# Side-chain edits in a minibinder against an Acuticoccus DUF3168 domain-containing protein

Target sequence: MSDARHALLAEVHRVLLADGTLGSLLAGPGVFDGVPQGAAYPFVSIGEVRSGALDGDDPPTVEHRIELIVNSRAAGRREASDIADRVRMVLEGEAMAPAGHRMVSMRHRDTDVTASRDGRAYRARLRFRALTEAN

Starting binder sequence: EREFKSGENVTVTLEEFLELLRNLPTLAENGLELTVRLYEDGLEIQVIISNGRAHLEVDAPDGADYAGIIDLDKDPIEQVAEAVEEVAERAR

This is the structural model for those sequences.
């Protein structure tokens, strides 16, 4: 189960970094599992991740709930929204092959876009459900 | 009669979806790999056959959802109906 989570997150990170269009929207590499101090805006980070086996399987299908966070300091919501749209397109559109596993599904559930208190930053939180099986 | 083939990722009618469910144990036992989708009552209902198993996903527009495995030793239609009712209740 934790092995499936690690494999999935590594693959998510890989496909996002490999996408040239997303790369053109971000500063530097711009996709982080852990956000370094002083990261240049805009960037994408991996947020909360929860994984659990679905009942009735042997070997189990693992359900993952993954949060990705777009961080923007543009004057309005457009930059965060454009990046979020591309992240969604990549994760739902790319063939992913987590090491030692196969993807059953990757599905976008929702996106929230919020402004910071001072209105100088925007954050888009994308939530996904993924199902994986061990090879 | 609808014949499902490995590799399909398709949206179908209710009648075609029910035909899938009636044949589900056979399709899974025969090793088909496919995704079949039904839009019904504002919900998206998917059955995904992979690795000899039938996965069920139900999604509402407001984010209420279900993911599980269809027990092929029991009636698939009853199991899908139960999941759909559960998501519909949570979506309200």
């Amino acid at each position: 189960m934790s092995d499936a989570r690690h494999a999935l997150l590594a693959e998510v990170h890989r496909v996002l970094l490999a996408d040239g269009t997303l790369g053109s929207l971000l500063a530097g590499p711009g996709v982080f599992d852990g956000v370094p101090q002083g990261a240049a805006y805009p960037f994408v980070s991996i947020g909360e991740v929860r994984s659990g086996a679905l009942d009735g399987d042997d070997p189990p299908t693992v359900e993952h709930r993954i949060e990705l966070i777009v961080n923007s300091r543009a004057a309005g919501r457009r930059e965060a929204s454009d990046i979020a749209d591309r992240v969604r397109m990549v994760l739902e559109g790319e063939a992913m092959a987590p090491a030692g596993h196969r993807m059953v599904s990757m599905r976008h559930r929702d996106t929230d876009v919020t402004a910071s208190r001072d209105g100088r930053a925007y954050r888009a939180r994308l939530r996904f459900r993924a199902l994986t099986e061990a090879n | 009669e609808r014949e499902f083939k490995s590799g399909e990722n398709v949206t179908v009618t209710l009648e075609e979806f029910l035909e899938l469910l009636r044949n589900l144990p056979t399709l899974a036992e025969n090793g088909l790999e496919l995704t079949v989708r039904l839009y019904e009552d504002g919900l998206e209902i998917q059955v995904i056959i992979s690795n000899g198993r039938a996965h069920l996903e139900v999604d509402a527009p407001d984010g209420a959802d279900y993911a599980g495995i269809i027990d092929l030793d029991k009636d698939p239609i009853e199991q899908v109906a139960e999941a759909v009712e559960e998501v519909a209740e949570r979506a309200r």

The site lay on target strands bearing Arg65, Arg102, Arg107, Arg109 and Arg129, hydrophobic Val104 and Leu131, and acidic Glu133, together with an adjoining loop. The 92-residue binder met it mainly through its third, fourth and fifth strands. All structures and binding effects were computed, and none was tested experimentally.

## Round 1

The binder received valine in place of Glu44, which paired with target Arg107, and aspartate in place of Glu57, which contacted target Ser105, Arg129 and Leu131. Compared with the starting design, this produced much looser predicted binding. No reliable complex emerged. Removing one carboxylate and shortening another may have left the arginines poorly matched.

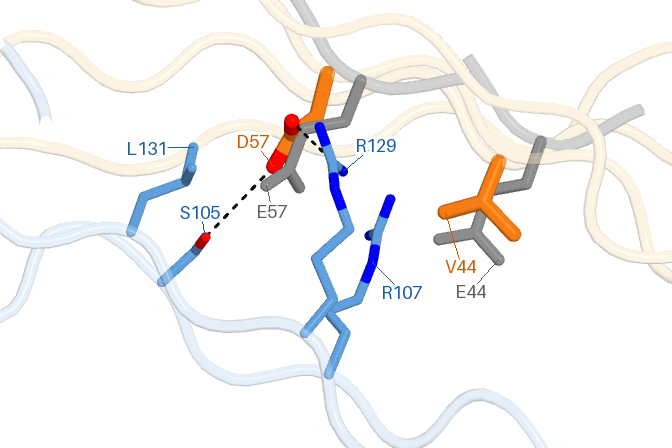
Binder Val44 and Asp57 near target Ser105, Arg107 and Arg129, with old side chains gray, new ones orange and target residues blue. These views use one predicted model apiece and draw its polar contacts as dashes; the discussion ignores those that don't recur across predictions.

## Round 2

Histidines were examined in place of binder Ile48, which rested on target Val104, and Ser50, which hydrogen-bonded to target Glu133. Predicted binding was diminished. Both contacts survived and His50 also reached target Arg102, but binder His55 lost its bond to Glu133. The added rings may have crowded this patch.

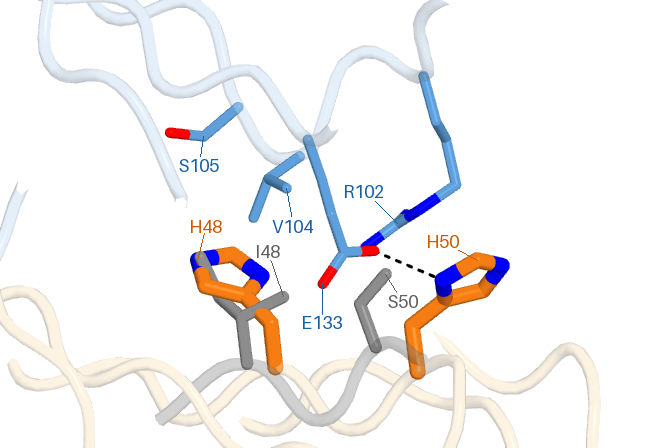
Binder His48 and His50 near target Arg102, Val104 and Glu133.

## Round 3

Valine was assessed in place of binder Ala67, which grazed target Leu54, Glu63, Arg129 and Leu131, with arginine in place of Ala88, a helix residue without lasting target contact. The variant was predicted to bind more strongly and became the running best. Val67 packed against Leu54, Arg129 and Leu131, while Arg88 made no steady contact. Better hydrophobic filling was a plausible cause, although neither edit was tried alone.

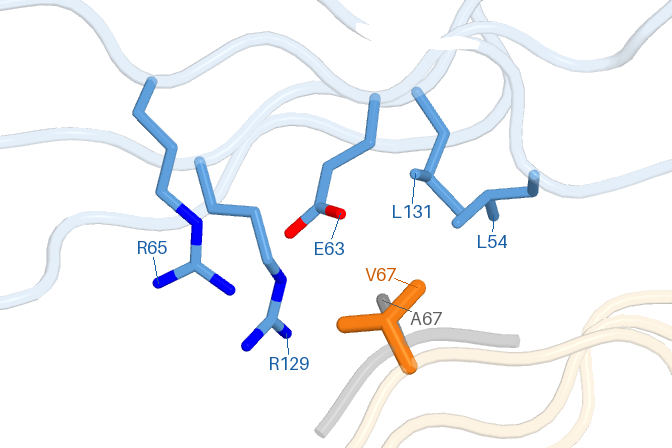
Binder Val67 near target Leu54, Glu63, Arg129 and Leu131.

## Round 4

Tryptophan was put in place of binder Arg53, which hydrogen-bonded to target Thr61 and the backbone of Pro59. This was expected to weaken binding greatly. The variant could not be placed reliably on the target, perhaps because a rigid indole could not reproduce arginine's flexible reach and hydrogen bonding.

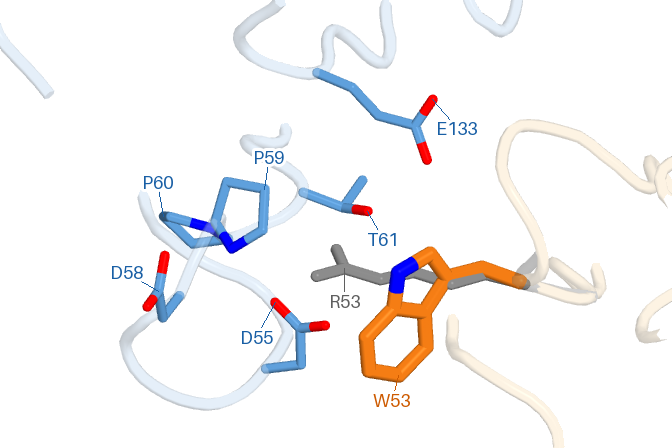
Binder Trp53, laid onto the earlier design's pose, near target Asp58, Pro59 and Thr61.

## Round 5

The binder received isoleucine in place of Glu33, which paired with target Arg102, and tyrosine in place of Asp59, which paired with target Arg107, Arg109 and Arg129. Predicted affinity went down sharply. Ile33 held no contact, and Tyr59 lay against Arg107 and Arg109. Packing apparently could not compensate for the lost charges.

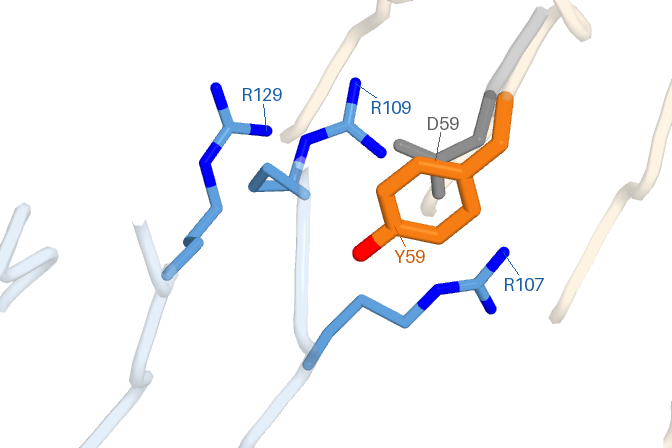
Binder Tyr59 near target Arg107, Arg109 and Arg129.

## Round 6

Methionine was put in place of binder Glu1 and phenylalanine in place of Gln46; neither original residue consistently touched the target. The modeled interaction was strengthened, and the variant became the running best. Met1 stayed unengaged, while Phe46 packed against target Arg107, whose salt bridges shifted from binder Glu44 and Asp59 to Glu57. Aromatic rings pair well with arginine's flat cationic group, making Phe46 the likelier contributor.

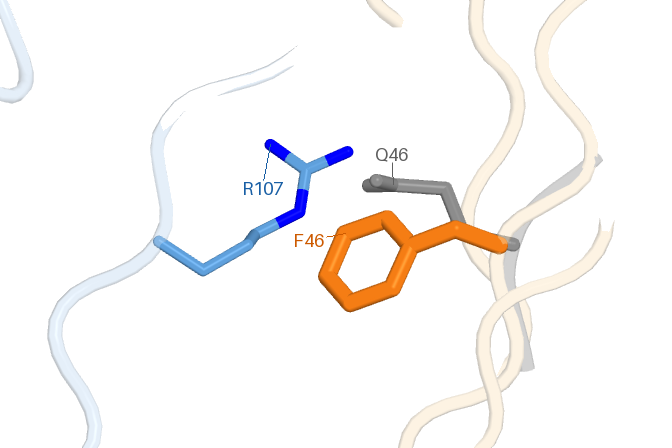
Binder Phe46 near target Arg107.

## Round 7

Glutamine returned in place of binder Phe46, which lay against target Arg107, with tyrosine in place of His55, which contacted target Thr61, Val104 and Leu131. Predicted binding was about equivalent, and the running best stood. Gln46 lost the Arg107 contact, whereas Tyr55 additionally reached target Leu54 and Glu133. A loss and a gain may have canceled.

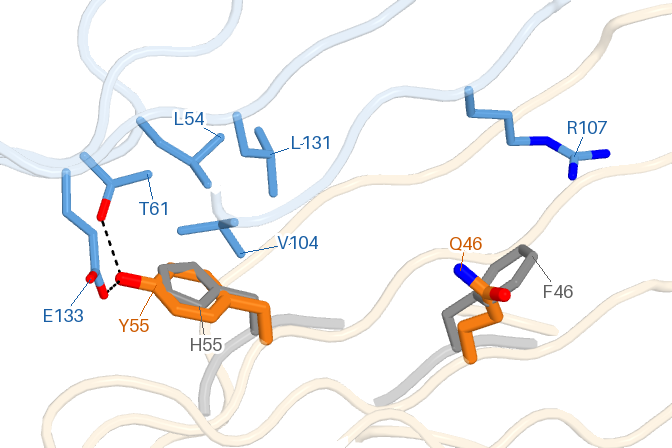
Binder Gln46 and Tyr55 near target Thr61, Val104, Arg107 and Glu133.

## Round 8

Leucine was examined in place of binder Phe46, the ring against target Arg107, with alanine in place of Glu57, which bonded to target Ser105, Arg107 and Arg129. Predicted binding was greatly diminished. Leu46 only brushed Ser105, and Ala57 only brushed Arg129. Losing the ring, the carboxylate or both could have been responsible.

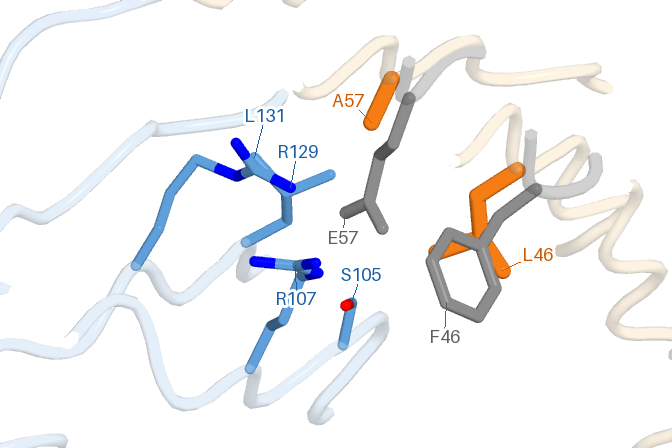
Binder Leu46 and Ala57 near target Ser105, Arg107 and Arg129.

## Round 9

Glutamate was assessed in place of binder Val67, which packed against target Leu54, Glu63, Arg129 and Leu131. The variant was predicted to bind far less strongly than the running best. It had no dependable pose. Despite the nearby arginines, a carboxylate probably sat badly between two leucines and beside Glu63.

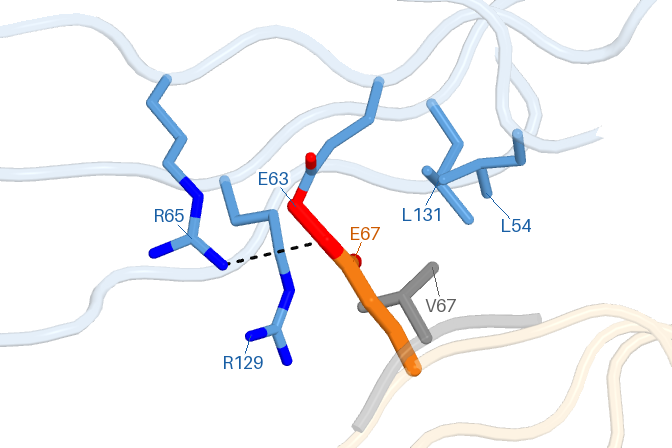
Binder Glu67 near target Leu54, Glu63, Arg129 and Leu131.

## Round 10

The binder received serine in place of Ala28, which had no lasting target contact, and alanine in place of Phe46, which covered target Arg107. The pair was expected to weaken binding. Neither new residue engaged the target. Binder Glu44 and Asp59 again paired with Arg107, but apparently did not make up for the ring.

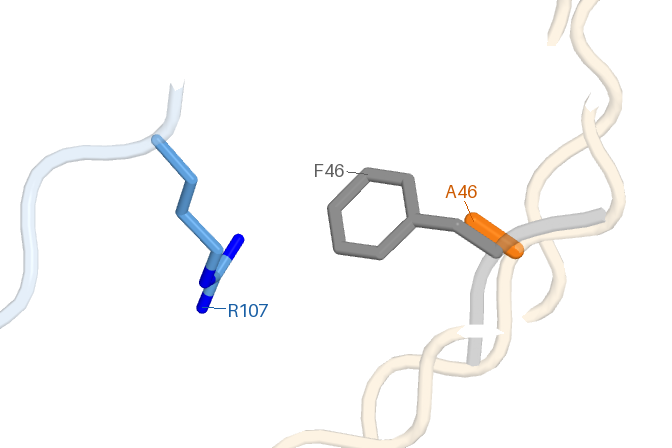
Binder Ala46 near target Arg107.

## Round 11

Aspartate was put in place of binder Glu33, a loop residue paired with target Arg102. Predicted affinity stayed about the same, and the edit was not kept. The shorter acid scarcely reached Arg102, and binder Ser50 also lost its bond to that arginine, suggesting that both links were dispensable.

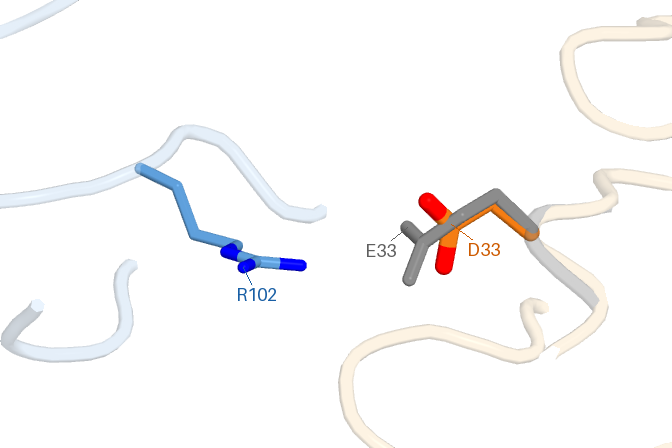
Binder Asp33 near target Arg102.

## Round 12

Leucine was put in place of binder Phe46, which packed against target Arg107, and serine in place of Gly68, which grazed target Leu54. The modeled interaction was greatly weakened. Leu46 made only glancing contact with Arg107, as did Ser68 with Leu54. Leucine seemed a poor substitute for the ring, but the contacts did not explain the size of the drop, and Ser68 may have contributed.

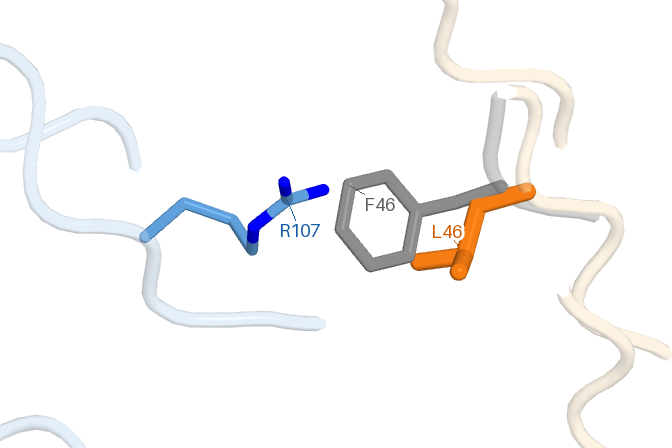
Binder Leu46 near target Arg107.

## Round 13

Proline was put in place of binder Asp59, which paired with target Arg109 and Arg129. This produced much looser predicted binding. Both salt bridges vanished, as did the backbone hydrogen bond from binder Gly63 to Arg109. Besides removing the charge, proline may have distorted the strand.

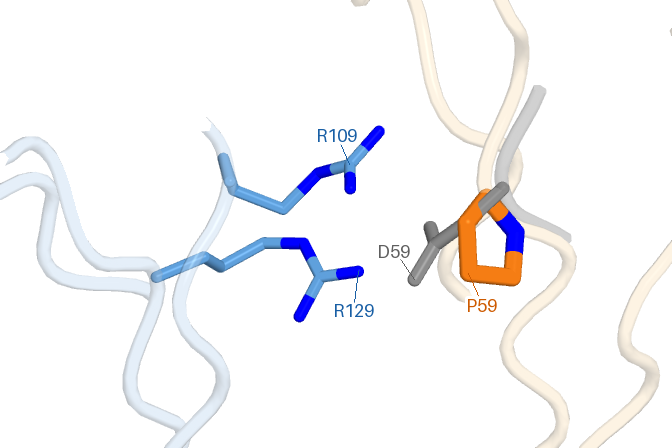
Binder Pro59 near target Arg109 and Arg129.

## Round 14

Histidine was examined in place of binder Phe46, which lay against target Arg107. Predicted binding was essentially unaffected, and phenylalanine was retained. His46 both packed against and hydrogen-bonded to Arg107, suggesting that a flat ring mattered here more than hydrophobicity.

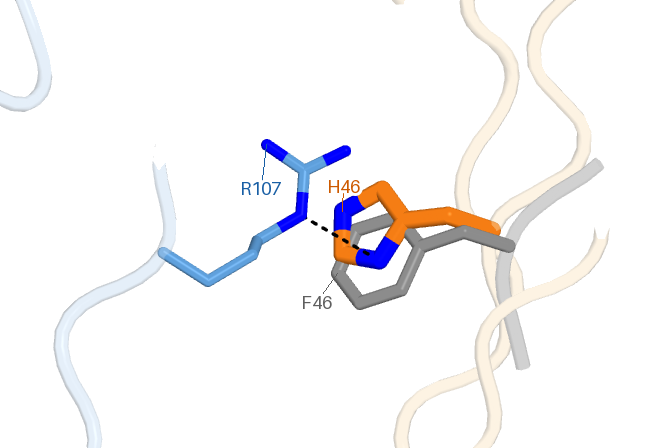
Binder His46 near target Arg107.

## Round 15

Glutamate was assessed in place of binder Asp59, the partner of target Arg109 and Arg129, with methionine in place of Ala64, which grazed Arg109. The variant was predicted to bind far less strongly. Glu59 paired only with Arg129, and Met64 held no contact. Side-chain length may have mattered as well as charge at position 59, although methionine's effect could not be separated.

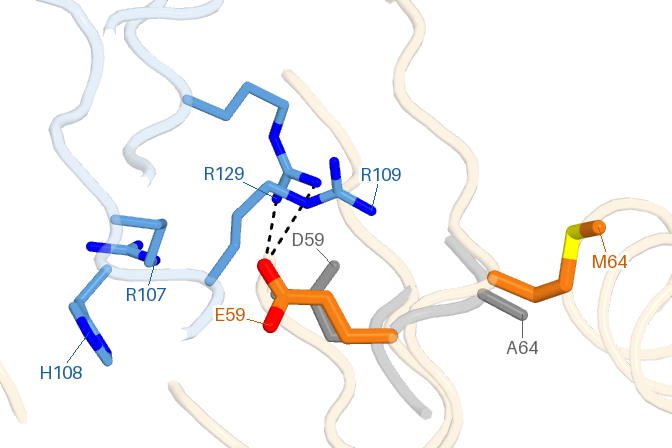
Binder Glu59 and Met64 near target Arg107, Arg109 and Arg129.

## Round 16

The binder received asparagine in place of His55, which contacted target Thr61, Val104 and Leu131, and isoleucine in place of Asp59, which paired with target Arg109 and Arg129. This was expected to weaken binding greatly. Asn55 retained only Leu131, and Ile59 merely packed against target Arg107. Reduced packing and lost salt bridges were both plausible causes.

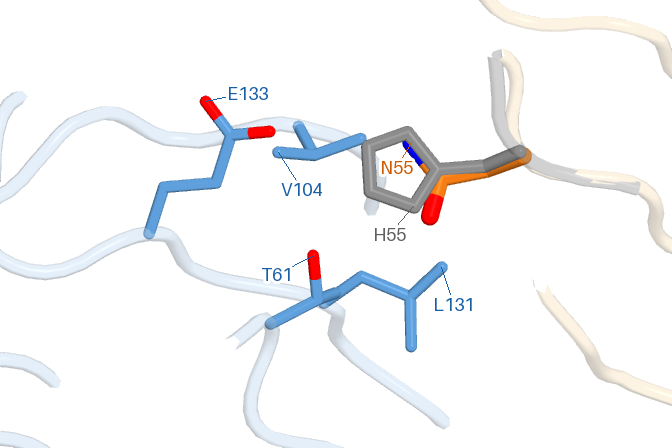
Binder Asn55 near target Thr61, Val104, Leu131 and Glu133.

## Round 17

Proline was put in place of binder Ile69, which lightly touched target Leu54, Asp55, Gly56 and Thr61. Predicted affinity stayed about the same, and isoleucine was retained. Pro69 packed against target Gly56 and Asp57, while binder His55 lost contact with target Val104. The position seemed peripheral.

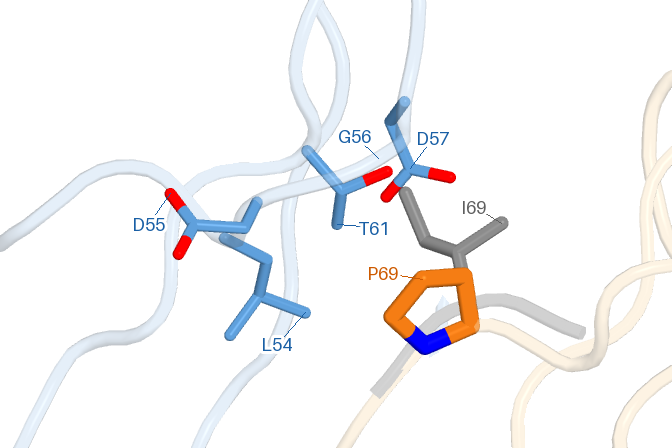
Binder Pro69 near target Leu54, Gly56, Asp57 and Thr61.

## Round 18

Tyrosine alone was put in place of binder His55, which hydrogen-bonded to target Thr61 and packed against Val104 and Leu131. The modeled interaction was strengthened, and the variant became the running best. Tyr55 kept those contacts and added packing and a hydrogen bond with target Glu133, probably through its longer reach. The two Tyr55 variants differed only at position 46, so the neutral result of round 7 also supported phenylalanine over glutamine there.

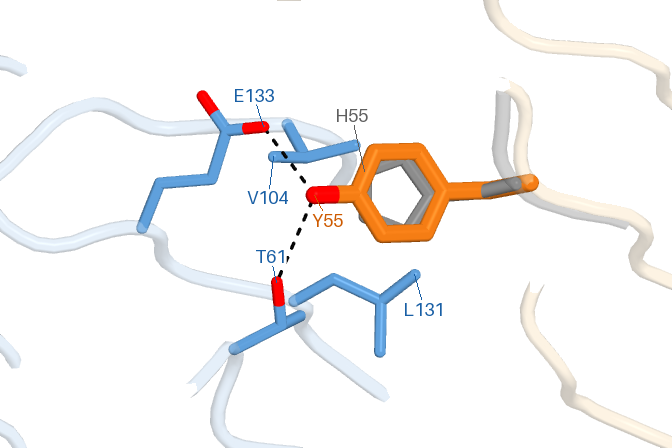
Binder Tyr55 near target Thr61, Val104, Leu131 and Glu133.

## Round 19

Serine was put in place of binder Ala60, whose backbone hydrogen-bonded to target Arg109. Predicted binding was about equivalent, and alanine was retained. Ser60 only brushed Arg109, suggesting that this backbone bond contributed little.

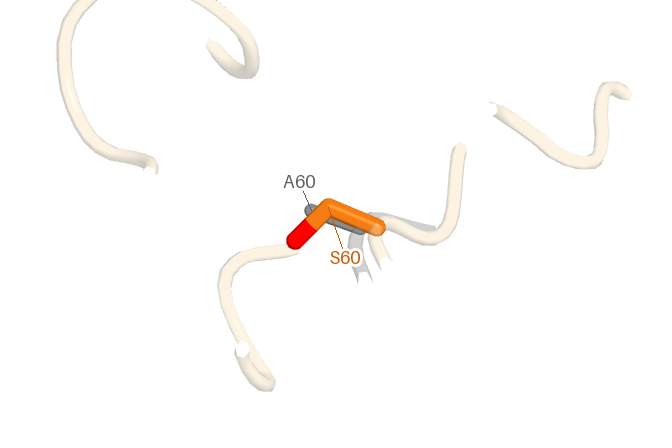
Binder Ser60, with no target residue close enough to be drawn.

## The final design and what the predictions favor

The best design came from round 18 and carried Met1, Phe46, Tyr55, Val67 and Arg88. It had a confidently modeled interface and was predicted to bind far better than the starting design.

Final binder sequence: MREFKSGENVTVTLEEFLELLRNLPTLAENGLELTVRLYEDGLEIFVIISNGRAYLEVDAPDGADYVGIIDLDKDPIEQVAEAVEEVRERAR

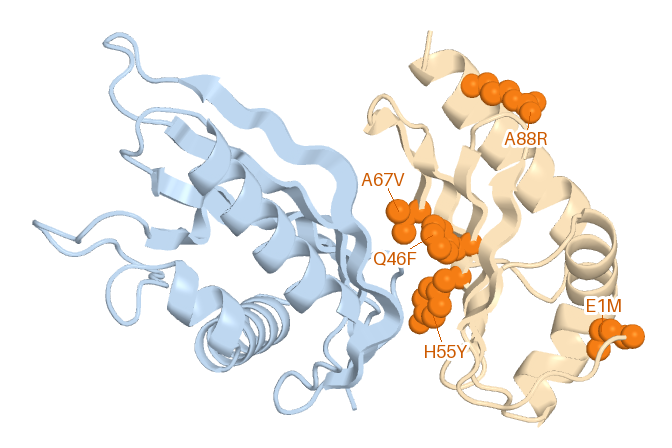
The final complex, with the target pale blue, the binder pale orange and side chains differing from the start as orange spheres.

The predictions favored meeting the target's arginines with carboxylates and a ring. Binder Glu57 served target Arg107 and Arg129, and Asp59 served Arg109 and Arg129; every variant altering either fared much worse, though most carried a second edit. Binder Asp65, never varied, paired with target Arg65, Arg109 and Arg129. At binder position 46, phenylalanine or histidine suited Arg107.

Around target Leu131, the models favored tyrosine at binder position 55, combining packing with hydrogen bonds to target Thr61 and Glu133, and a compact hydrophobic residue such as valine at 67. Binder Arg53 supplied a long, polar reach to the target loop.

The predictions argued against an acid at binder position 67, tryptophan at 53 and proline at 59 and, less conclusively, against paired histidines at 48 and 50 or non-aromatic residues at 46. Binder positions 33, 60 and 69 each tolerated an edit without predicted gain.